# Designing a helical minibinder against ACR from Marinomonas spartinae

How can one small protein cover a greasy helix and also satisfy the loops around it? This site on ACR from Marinomonas spartinae offers a helix rich in leucine and isoleucine, near loops that mix aromatic rings, charges and exposed backbone. Nonpolar surface favors close packing, while polar groups need partners to replace the water they lose.

The target sequence, possibly one domain of the protein: MLRKRFYPQKRWSVPKKAILSVCIFLLINAPFSQGTEITKHCDLYFSNGVRLEAVPTAETNAQRRKGLSNRKNAGAGMLFVYPEAAPREFWMHNTLIPLTAGFLDANGVIINLAHMKPNTDTLHKSVQPAKTVLELGEGGFKKYGLKKGVRLEMTVCLQKG

The starting binder, with 81 residues and three helices: DLFDFLPAYYQHFKQVAKYYPEEAEEFFKDYKELKSGLDKVIREQLKKTSNPNQREYYNEAMEFLSDLEKRMEKIVEKLKQ

Backbone model:
């Protein structure tokens, strides 16, 4: 009982107008030169001998934000590539199907999996900094034996366009 | 990025609703005011731009703001039961 009284922040001290101003600034200064269309597909080679073929690869903020939204099935999944390793948080936004996310560190090692259901609002996090995230349909990681410690050793990519 | 900020804002709302449920309705009211202001700015930007990437970004932002409103509303409604 006593511990919950100081779960810290019933009072966010930031004024409401400052929040609005920051959000407006973010809207106006967002980089808009990049489309959401996936133009890169990669073959992924894992340390357990598994190969995933022609995986759609999202490299820009716009592509990553779009992800697999509004898809009726996961298809080949999607690989999310970031410029730097960082804590990653995934949340189902306009995603109609259950997905599993695998967070990979800068060396391509699977750190942890997150099973994401479309009707939940759980924030799914990497437990360590991740540079890459792989999303597959429900059961995909289990089907291919892609679990914590398996390493993405090589990618071979084709760029369309 | 707005798409990084708004999830954090929502997670804060969820913590408020969990530990200070009596504050959740006012927090949701503040969010609705924020959303109203942002929707207005987005609609003004959509009048100014024909760039399809910009238009897609603004439409995604409006959809995300609406999704968060629906999620917060469900929580507030459950707290009233």
């Amino acid at each position: 009982m006593l511990r919950k009284r100081f779960y810290p922040q019933k009072r966010w001290s930031v004024p409401k107008k400052a929040i609005l101003s920051v959000c407006i600034f973010l809207l106006i200064n967002a980089p808009f030169s990049q489309g959401t269309e996936i133009t890169k597909h990669c073959d992924l080679y894992f340390s357990n001998g598994v190969r995933l073929e022609a995986v759609p690869t999202a490299e820009t903020n716009a592509q990553r934000r779009k992800g697999l939204s509004n898809r009726k099935n996961a298809g080949a999944g999607m690989l999310f590539v970031y410029p730097e390793a960082a804590p990653r948080e995934f949340w189902m936004h306009n995603t109609l199907i259950p997905l599993t996310a695998g967070f990979l560190d800068a060396n391509g090692v699977i750190i942890n999996l997150a099973h994401m259901k479309p009707n939940t609002d759980t924030l799914h996090k990497s437990v360590q900094p991740a540079k890459t995230v792989l999303e597959l349909g429900e059961g995909g990681f289990k089907k291919y034996g892609l679990k914590k410690g398996v390493r993405l050793e090589m990618t071979v990519c084709l760029q369309k366009g | 990025d707005l798409f990084d900020f708004l999830p954090a804002y929502y997670q804060h709302f969820k913590q408020v609703a969990k530990y200070y449920p009596e504050e959740a309705e006012e927090f949701f009211k503040d969010y609705k005011e924020l959303k109203s202001g942002l929707d207005k700015v987005i609609r003004e930007q959509l009048k100014k731009t024909s760039n399809p990437n910009q238009r897609e970004y603004y439409n995604e932002a409006m959809e995300f703001l609406s999704d968060l409103e629906k999620r917060m509303e469900k929580i507030v409604e459950k707290l009233k039961q």

All structures and outcomes here are computed, with binding judged by a model rather than measured. Each round makes substitutions in the best design so far and is compared with it.

## The target helix and its neighboring loops

What does F5Y+D67W do? In the binder's first helix, Phe5 packs against target Ile19 and Cys23, while Asp67 in its third helix only grazes target Trp91 and His93. The predicted effect is positive, and both substitutions are carried forward. Tyr5 hydrogen-bonds to target Trp12 and packs against it, Val22, Cys23 and Leu26. Trp67 lies against target Trp91, His93 and Asp121. An added hydroxyl and a broad ring could each help, though this round cannot separate them.

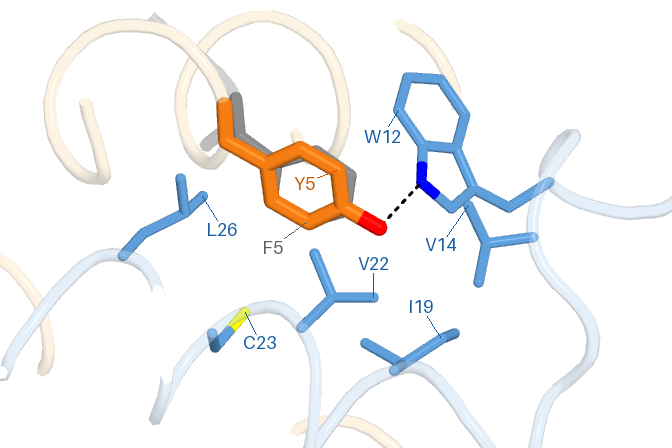
F5Y is shown with target Trp12, Val22, Cys23 and Leu26, with the old side chain gray, the new one orange and the target's residues blue. These views use one predicted model apiece and draw its polar contacts as dashes; the description keeps to bonds found in a majority of the models.

How does Y5E+Q11L+N53V+E60L fare? Besides changing Tyr5, it replaces the binder's Gln11, which bonds to the backbone of target Asp121 and touches Leu123; Asn53, which touches target Gln34; and Glu60, which pairs with target Arg65. The design comes out far behind in the prediction, with no reliable binding pose. A charge on a nonpolar patch and the loss of polar partners are both plausible causes.

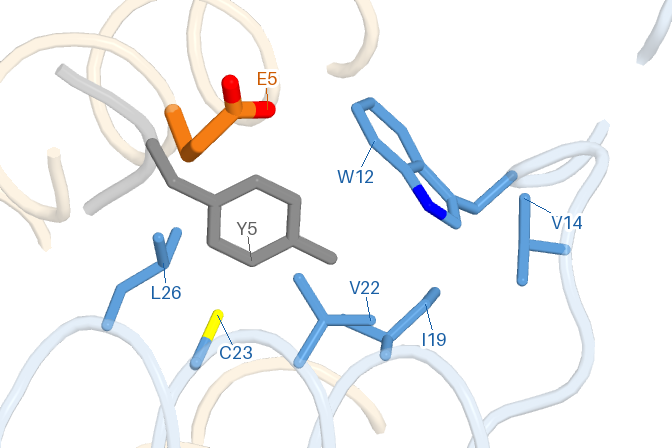
Y5E is shown near target Trp12, Val22, Cys23 and Leu26.

What about N51H, in the loop before the binder's third helix, where Asn51 has no lasting contact with the target? Predicted binding is essentially unchanged, so Asn51 stays. His51 reaches target Phe32, and binder Asn53 gains a backbone hydrogen bond to target Ser33, but these additions at the rim apparently count for little.

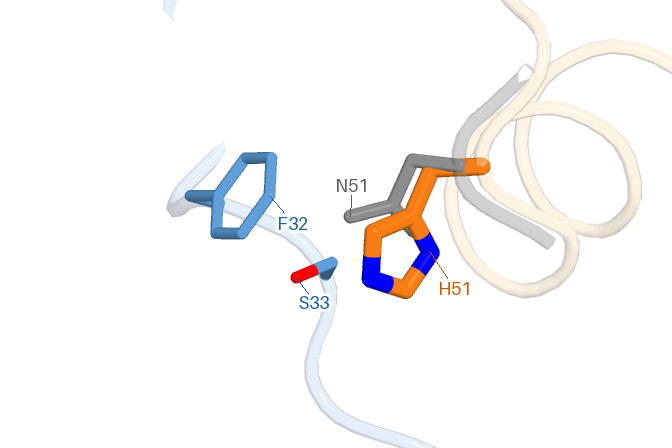
N51H is shown beside target Phe32 and Ser33.

What happens with L2Y, near the start of the binder, where Leu2 rests on target Cys23 and Leu27? The substitution is predicted to destabilize the complex greatly and is dropped. Tyr2 keeps only Leu27, and the binder's Leu34 and Val41 lose their respective contacts with target Cys23 and Leu27. In this setting, the larger ring may disturb packing along the target helix.

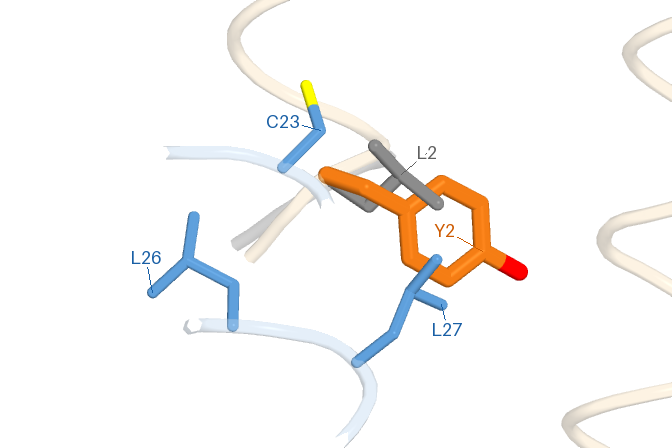
L2Y is shown with target Cys23, Leu26 and Leu27.

And H12N, in the first helix? Binder His12 hydrogen-bonds to the backbone of target Lys10, Arg11 and Trp12, and packs against the last two. The variant is a poorer predicted binder and is set aside. Asn12 merely touches Arg11, and binder Tyr5 loses target Trp12 and Val22. Asparagine can bond to backbone, but here it does not, which probably loosens the hold on this loop.

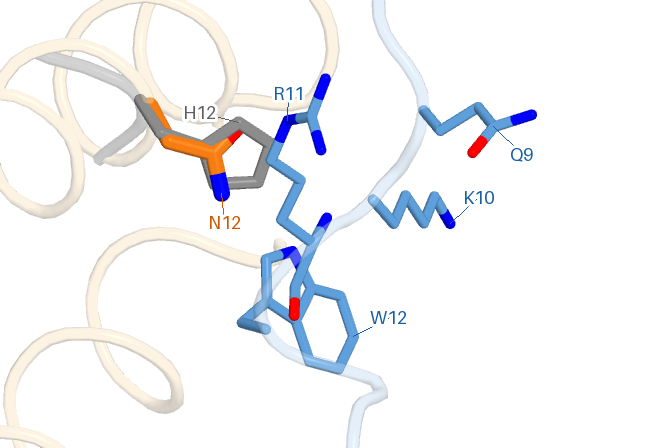
H12N is shown beside target Gln9, Lys10, Arg11 and Trp12.

## Packing and polar contacts across the site

Where does L6F+D30E+Q54W+W67S lead? Binder Leu6 brushes target Cys23, Asp30 in the second helix forms a salt bridge with target Lys16, Gln54 touches target Phe32, and Trp67 covers target Trp91 and His93. The predicted effect is strongly negative, and the model cannot place the binder with confidence. Serine removes a broad packing surface and the new rings may crowd their surroundings, but no single cause is isolated.

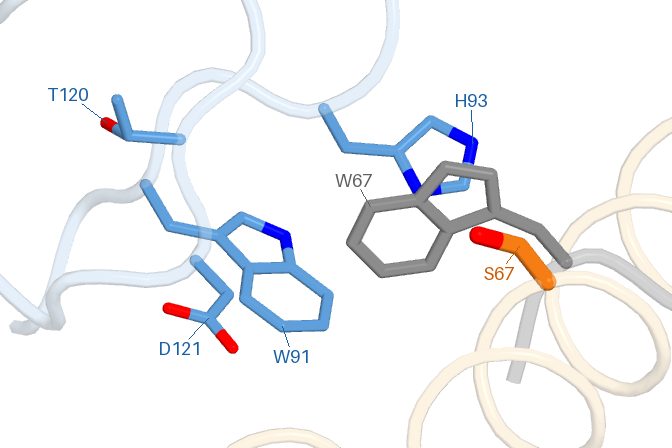
W67S is shown near target Trp91, His93, Thr120 and Asp121.

What follows from Y20F+L34Q+I42F+E56F? The binder's loop residue Tyr20 bonds to the backbone of target Pro8. Its Leu34 packs on target Ile19, Leu20 and Cys23, its Ile42 on target Leu27, and its Glu56 engages target Thr36 and Lys66. This design falls far behind in the prediction, again without a dependable pose. Phenylalanine cannot supply the side-chain hydrogen bonds of Tyr20 or Glu56, and glutamine likely suits the greasy helix poorly.

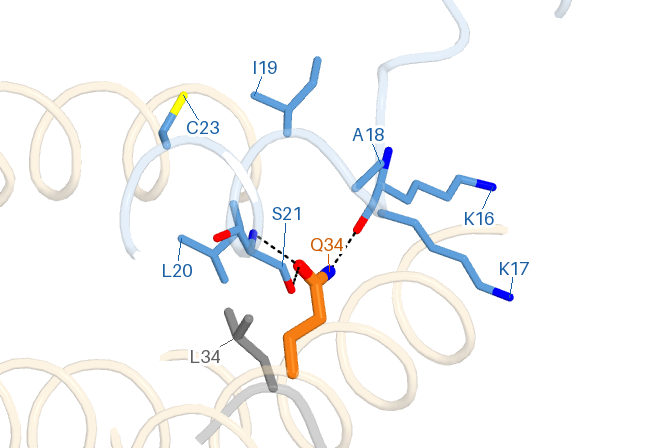
L34Q is shown by the target helix, including Ile19, Leu20 and Cys23.

## The surface around target Trp91

How does Q11M compare? Binder Gln11 touches target Leu123 and hydrogen-bonds to the backbone of target Asp121. The predicted effect is negative, so glutamine stays. Met11 packs on target Trp91 as well as Leu123, but its side chain cannot make that bond. In this design, the extra packing seems not to repay the loss.

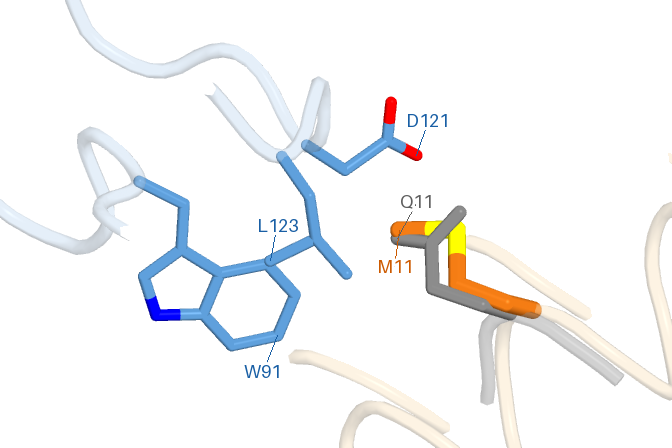
Q11M is shown with target Trp91, Asp121 and Leu123.

What does P7K bring to the binder's first helix, where Pro7 lies against target Trp91? It is predicted to stabilize the complex and joins the best design so far. Lys7 still packs on Trp91 and adds a hydrogen bond to the backbone of target Glu89. Lysine's hydrocarbon stem suits a ring while its amine can reach a carbonyl, which may explain the gain. Removing proline could also ease the helix.

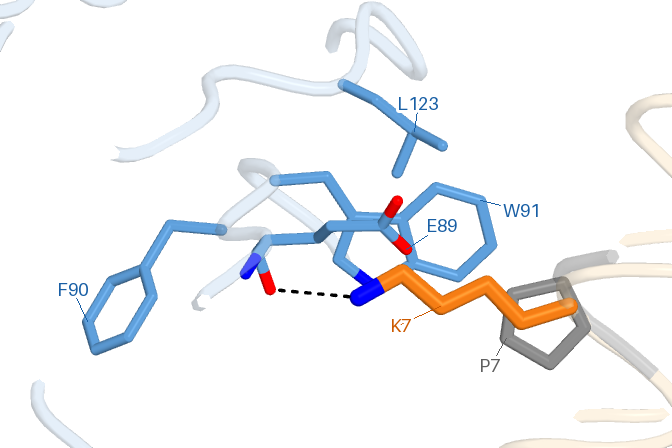
P7K is shown with target Glu89, Phe90, Trp91 and Leu123.

What about K7R+W67D, which changes two binder residues that lie on target Trp91? Lys7 also bonds to target Glu89, and Trp67 also covers target His93 and Asp121. The result is a poorer predicted binder, and neither substitution is kept. Arg7 retains Trp91 but misses the Glu89 bond, while Asp67 bonds to His93 but gives up Trp91 and Asp121. Either loss could be responsible.

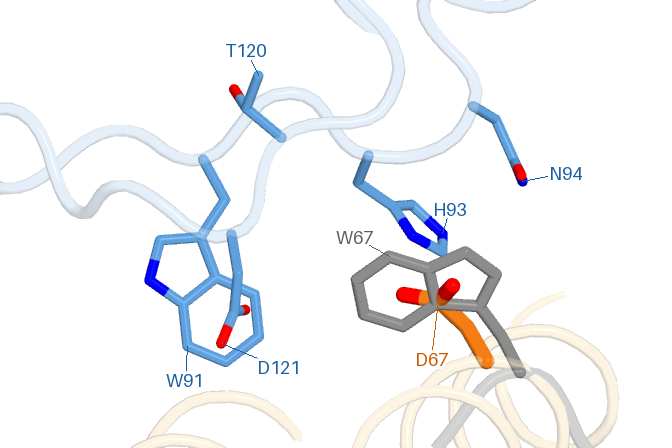
W67D is shown with target Trp91, His93, Asn94 and Asp121.

## The first helix and the rim

What does L2Y+Q11M+H12N+N51H do? Binder Leu2 now touches target Cys23, Leu26 and Leu27, and Gln11 touches target Leu123. Binder His12 holds the target backbone from Lys10 to Trp12, while Asn51 has no stable partner. The combination comes out ahead in the prediction, and all four substitutions are carried forward, although none helped alone earlier.

Tyr2 packs on target Leu26 and Leu27, with binder Leu6 now covering target Cys23. Met11 meets target Trp91 and Leu123, and His51 meets target Phe32. This time Asn12 does bond to the backbone of target Lys10 and Trp12, while binder Val16 and Phe27 gain target Arg11. Binder Tyr5 loses its hydrogen bond to target Trp12. The substitutions may accommodate one another, or depend on Lys7, which their single tests lacked. The contacts do not settle which.

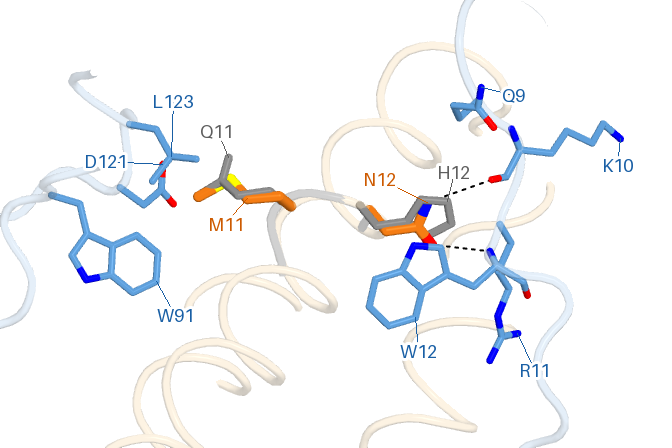
H12N and Q11M are shown with target Lys10, Arg11, Trp12, Trp91, Asp121 and Leu123.

## The second helix and its neighbors

How does F27H+L38V+L68E+R71V turn out? Binder Phe27 touches target Arg11, and Leu38 packs on target Leu20, Cys23 and Ile24. In the binder's third helix, Leu68 skims target Trp91 and Arg71 pairs with target Asp121. The set is predicted to destabilize the complex severely and is discarded. His27 and Glu68 keep similar contacts, but Val71 cannot form the salt bridge. Val38 moves to target Val22 and Cys23, while binder Tyr2 and Tyr5 lose contacts with that helix. Shortened side chains may be upsetting the fit.

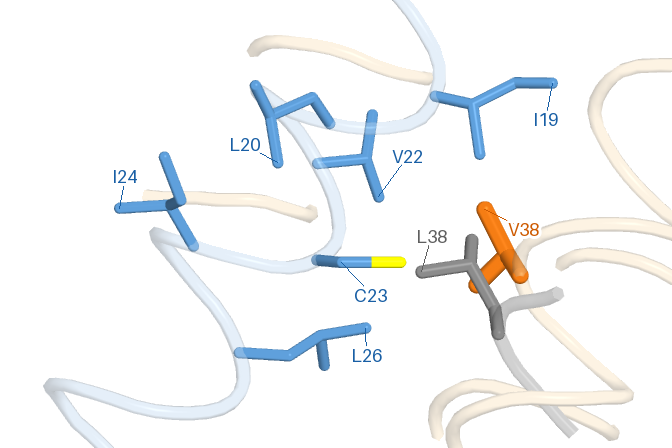
L38V is shown with target Leu20, Val22, Cys23 and Ile24.

What comes of A8N+Y19N+I42K+Y57K? Binder Ala8 touches target Trp12, Tyr19 touches target Pro8, and both Ile42 and Tyr57 pack on target Leu27. The design is a much poorer predicted binder and goes no further. Its pose shifts, and neither asparagine holds a contact. Lys42 turns to target Ile28 and Asn29, hydrogen-bonding to the latter, and Lys57 hardly reaches target Ser33. Charged replacements around a leucine are a plausible cause, though not an isolated one.

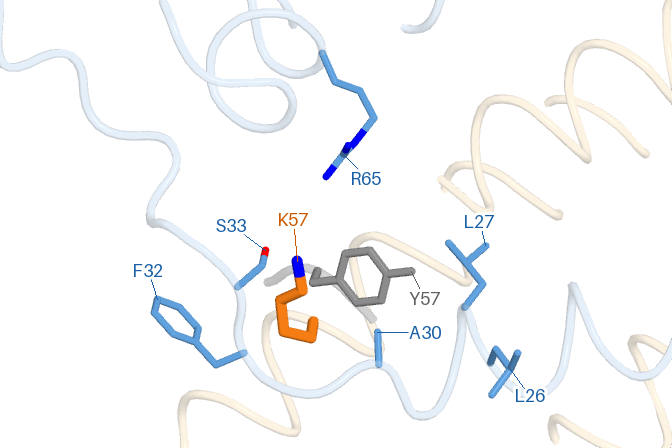
Y57K is shown near target Leu27, Phe32, Ser33 and Arg65.

What is the effect of K7A+Q15N+E26I+L38F? Binder Lys7 bonds to target Glu89 and packs on Trp91 and Leu123, while Gln15 touches target Gln9. Binder Glu26 grazes target Arg11, and Leu38 sits on target Leu20, Cys23 and Ile24. The predicted effect is strongly negative, so the best design so far stands. Ala7 keeps only Trp91, and Asn15 and Ile26 have no steady partners. Phe38 retains leucine's contacts and adds target Leu27, yet binder Asn12 loses its bond to target Lys10. The losses along the loops may outweigh the added packing.

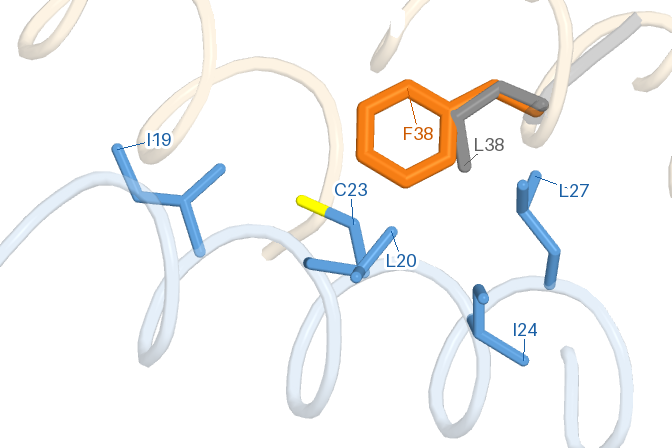
L38F is shown with target Leu20, Cys23, Ile24 and Leu27.

What happens with D30N, given that binder Asp30 now forms salt bridges with target Arg11 and Lys16? It comes out behind in the prediction, and aspartate stays. Asn30 only packs on Lys16, and the binder's Asn12 and Val16 also lose target Arg11. Because the two side chains are nearly the same size, the negative charge is probably what matters.

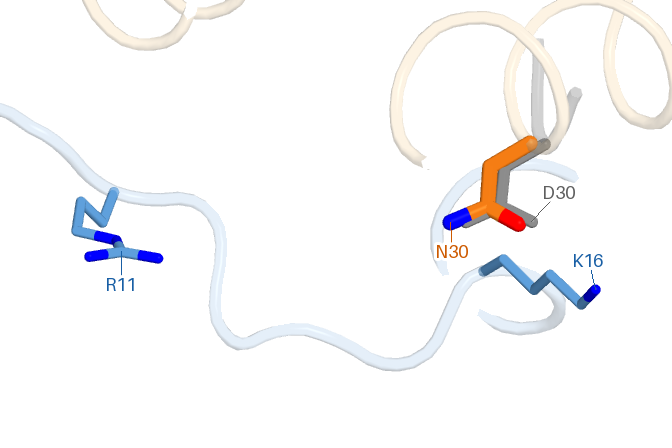
D30N is shown with target Arg11 and Lys16.

## What the target wants from a binder

The best design overall carries L2Y+F5Y+P7K+Q11M+H12N+N51H+D67W. It is a far better predicted binder than the start, and its modelled interface is confident.

Its sequence is: DYFDYLKAYYMNFKQVAKYYPEEAEEFFKDYKELKSGLDKVIREQLKKTSHPNQREYYNEAMEFLSWLEKRMEKIVEKLKQ

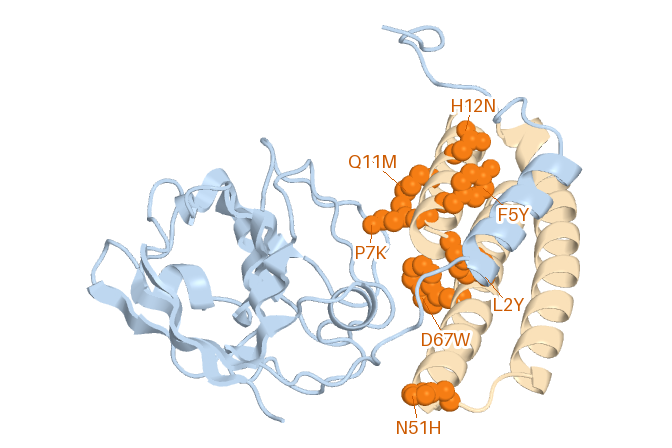
The final complex shows the target in pale blue and the binder in pale orange, with side chains that differ from the start as orange spheres.

The predictions favor nonpolar cover for the target helix from Ile19 to Leu27, supplied by binder Tyr5, Leu34, Leu38, Ile42 and Tyr57. Around target Trp91 and His93, the favored design places the rings of binder Tyr10, Phe64 and Trp67. Many of these positions were changed only in groups, and some not at all, so their individual weights are uncertain.

Single substitutions give clearer support to lysine at binder position 7, reaching the backbone of target Glu89, and to a negative charge at position 30, facing target Arg11 and Lys16. Position 12 appears to need a side chain that bonds to the target backbone around Lys10 and Trp12. Binder Glu60 and Arg71 supply further salt bridges, to target Arg65 and Asp121.

The predictions argue against putting polar or charged groups on the greasy helix, shrinking the side chains that cover it, or stripping charged target residues of their partners. Binder Tyr2, Met11, Asn12 and His51 are favored only as a set alongside Lys7, so a substitution is best judged in the design that will carry it.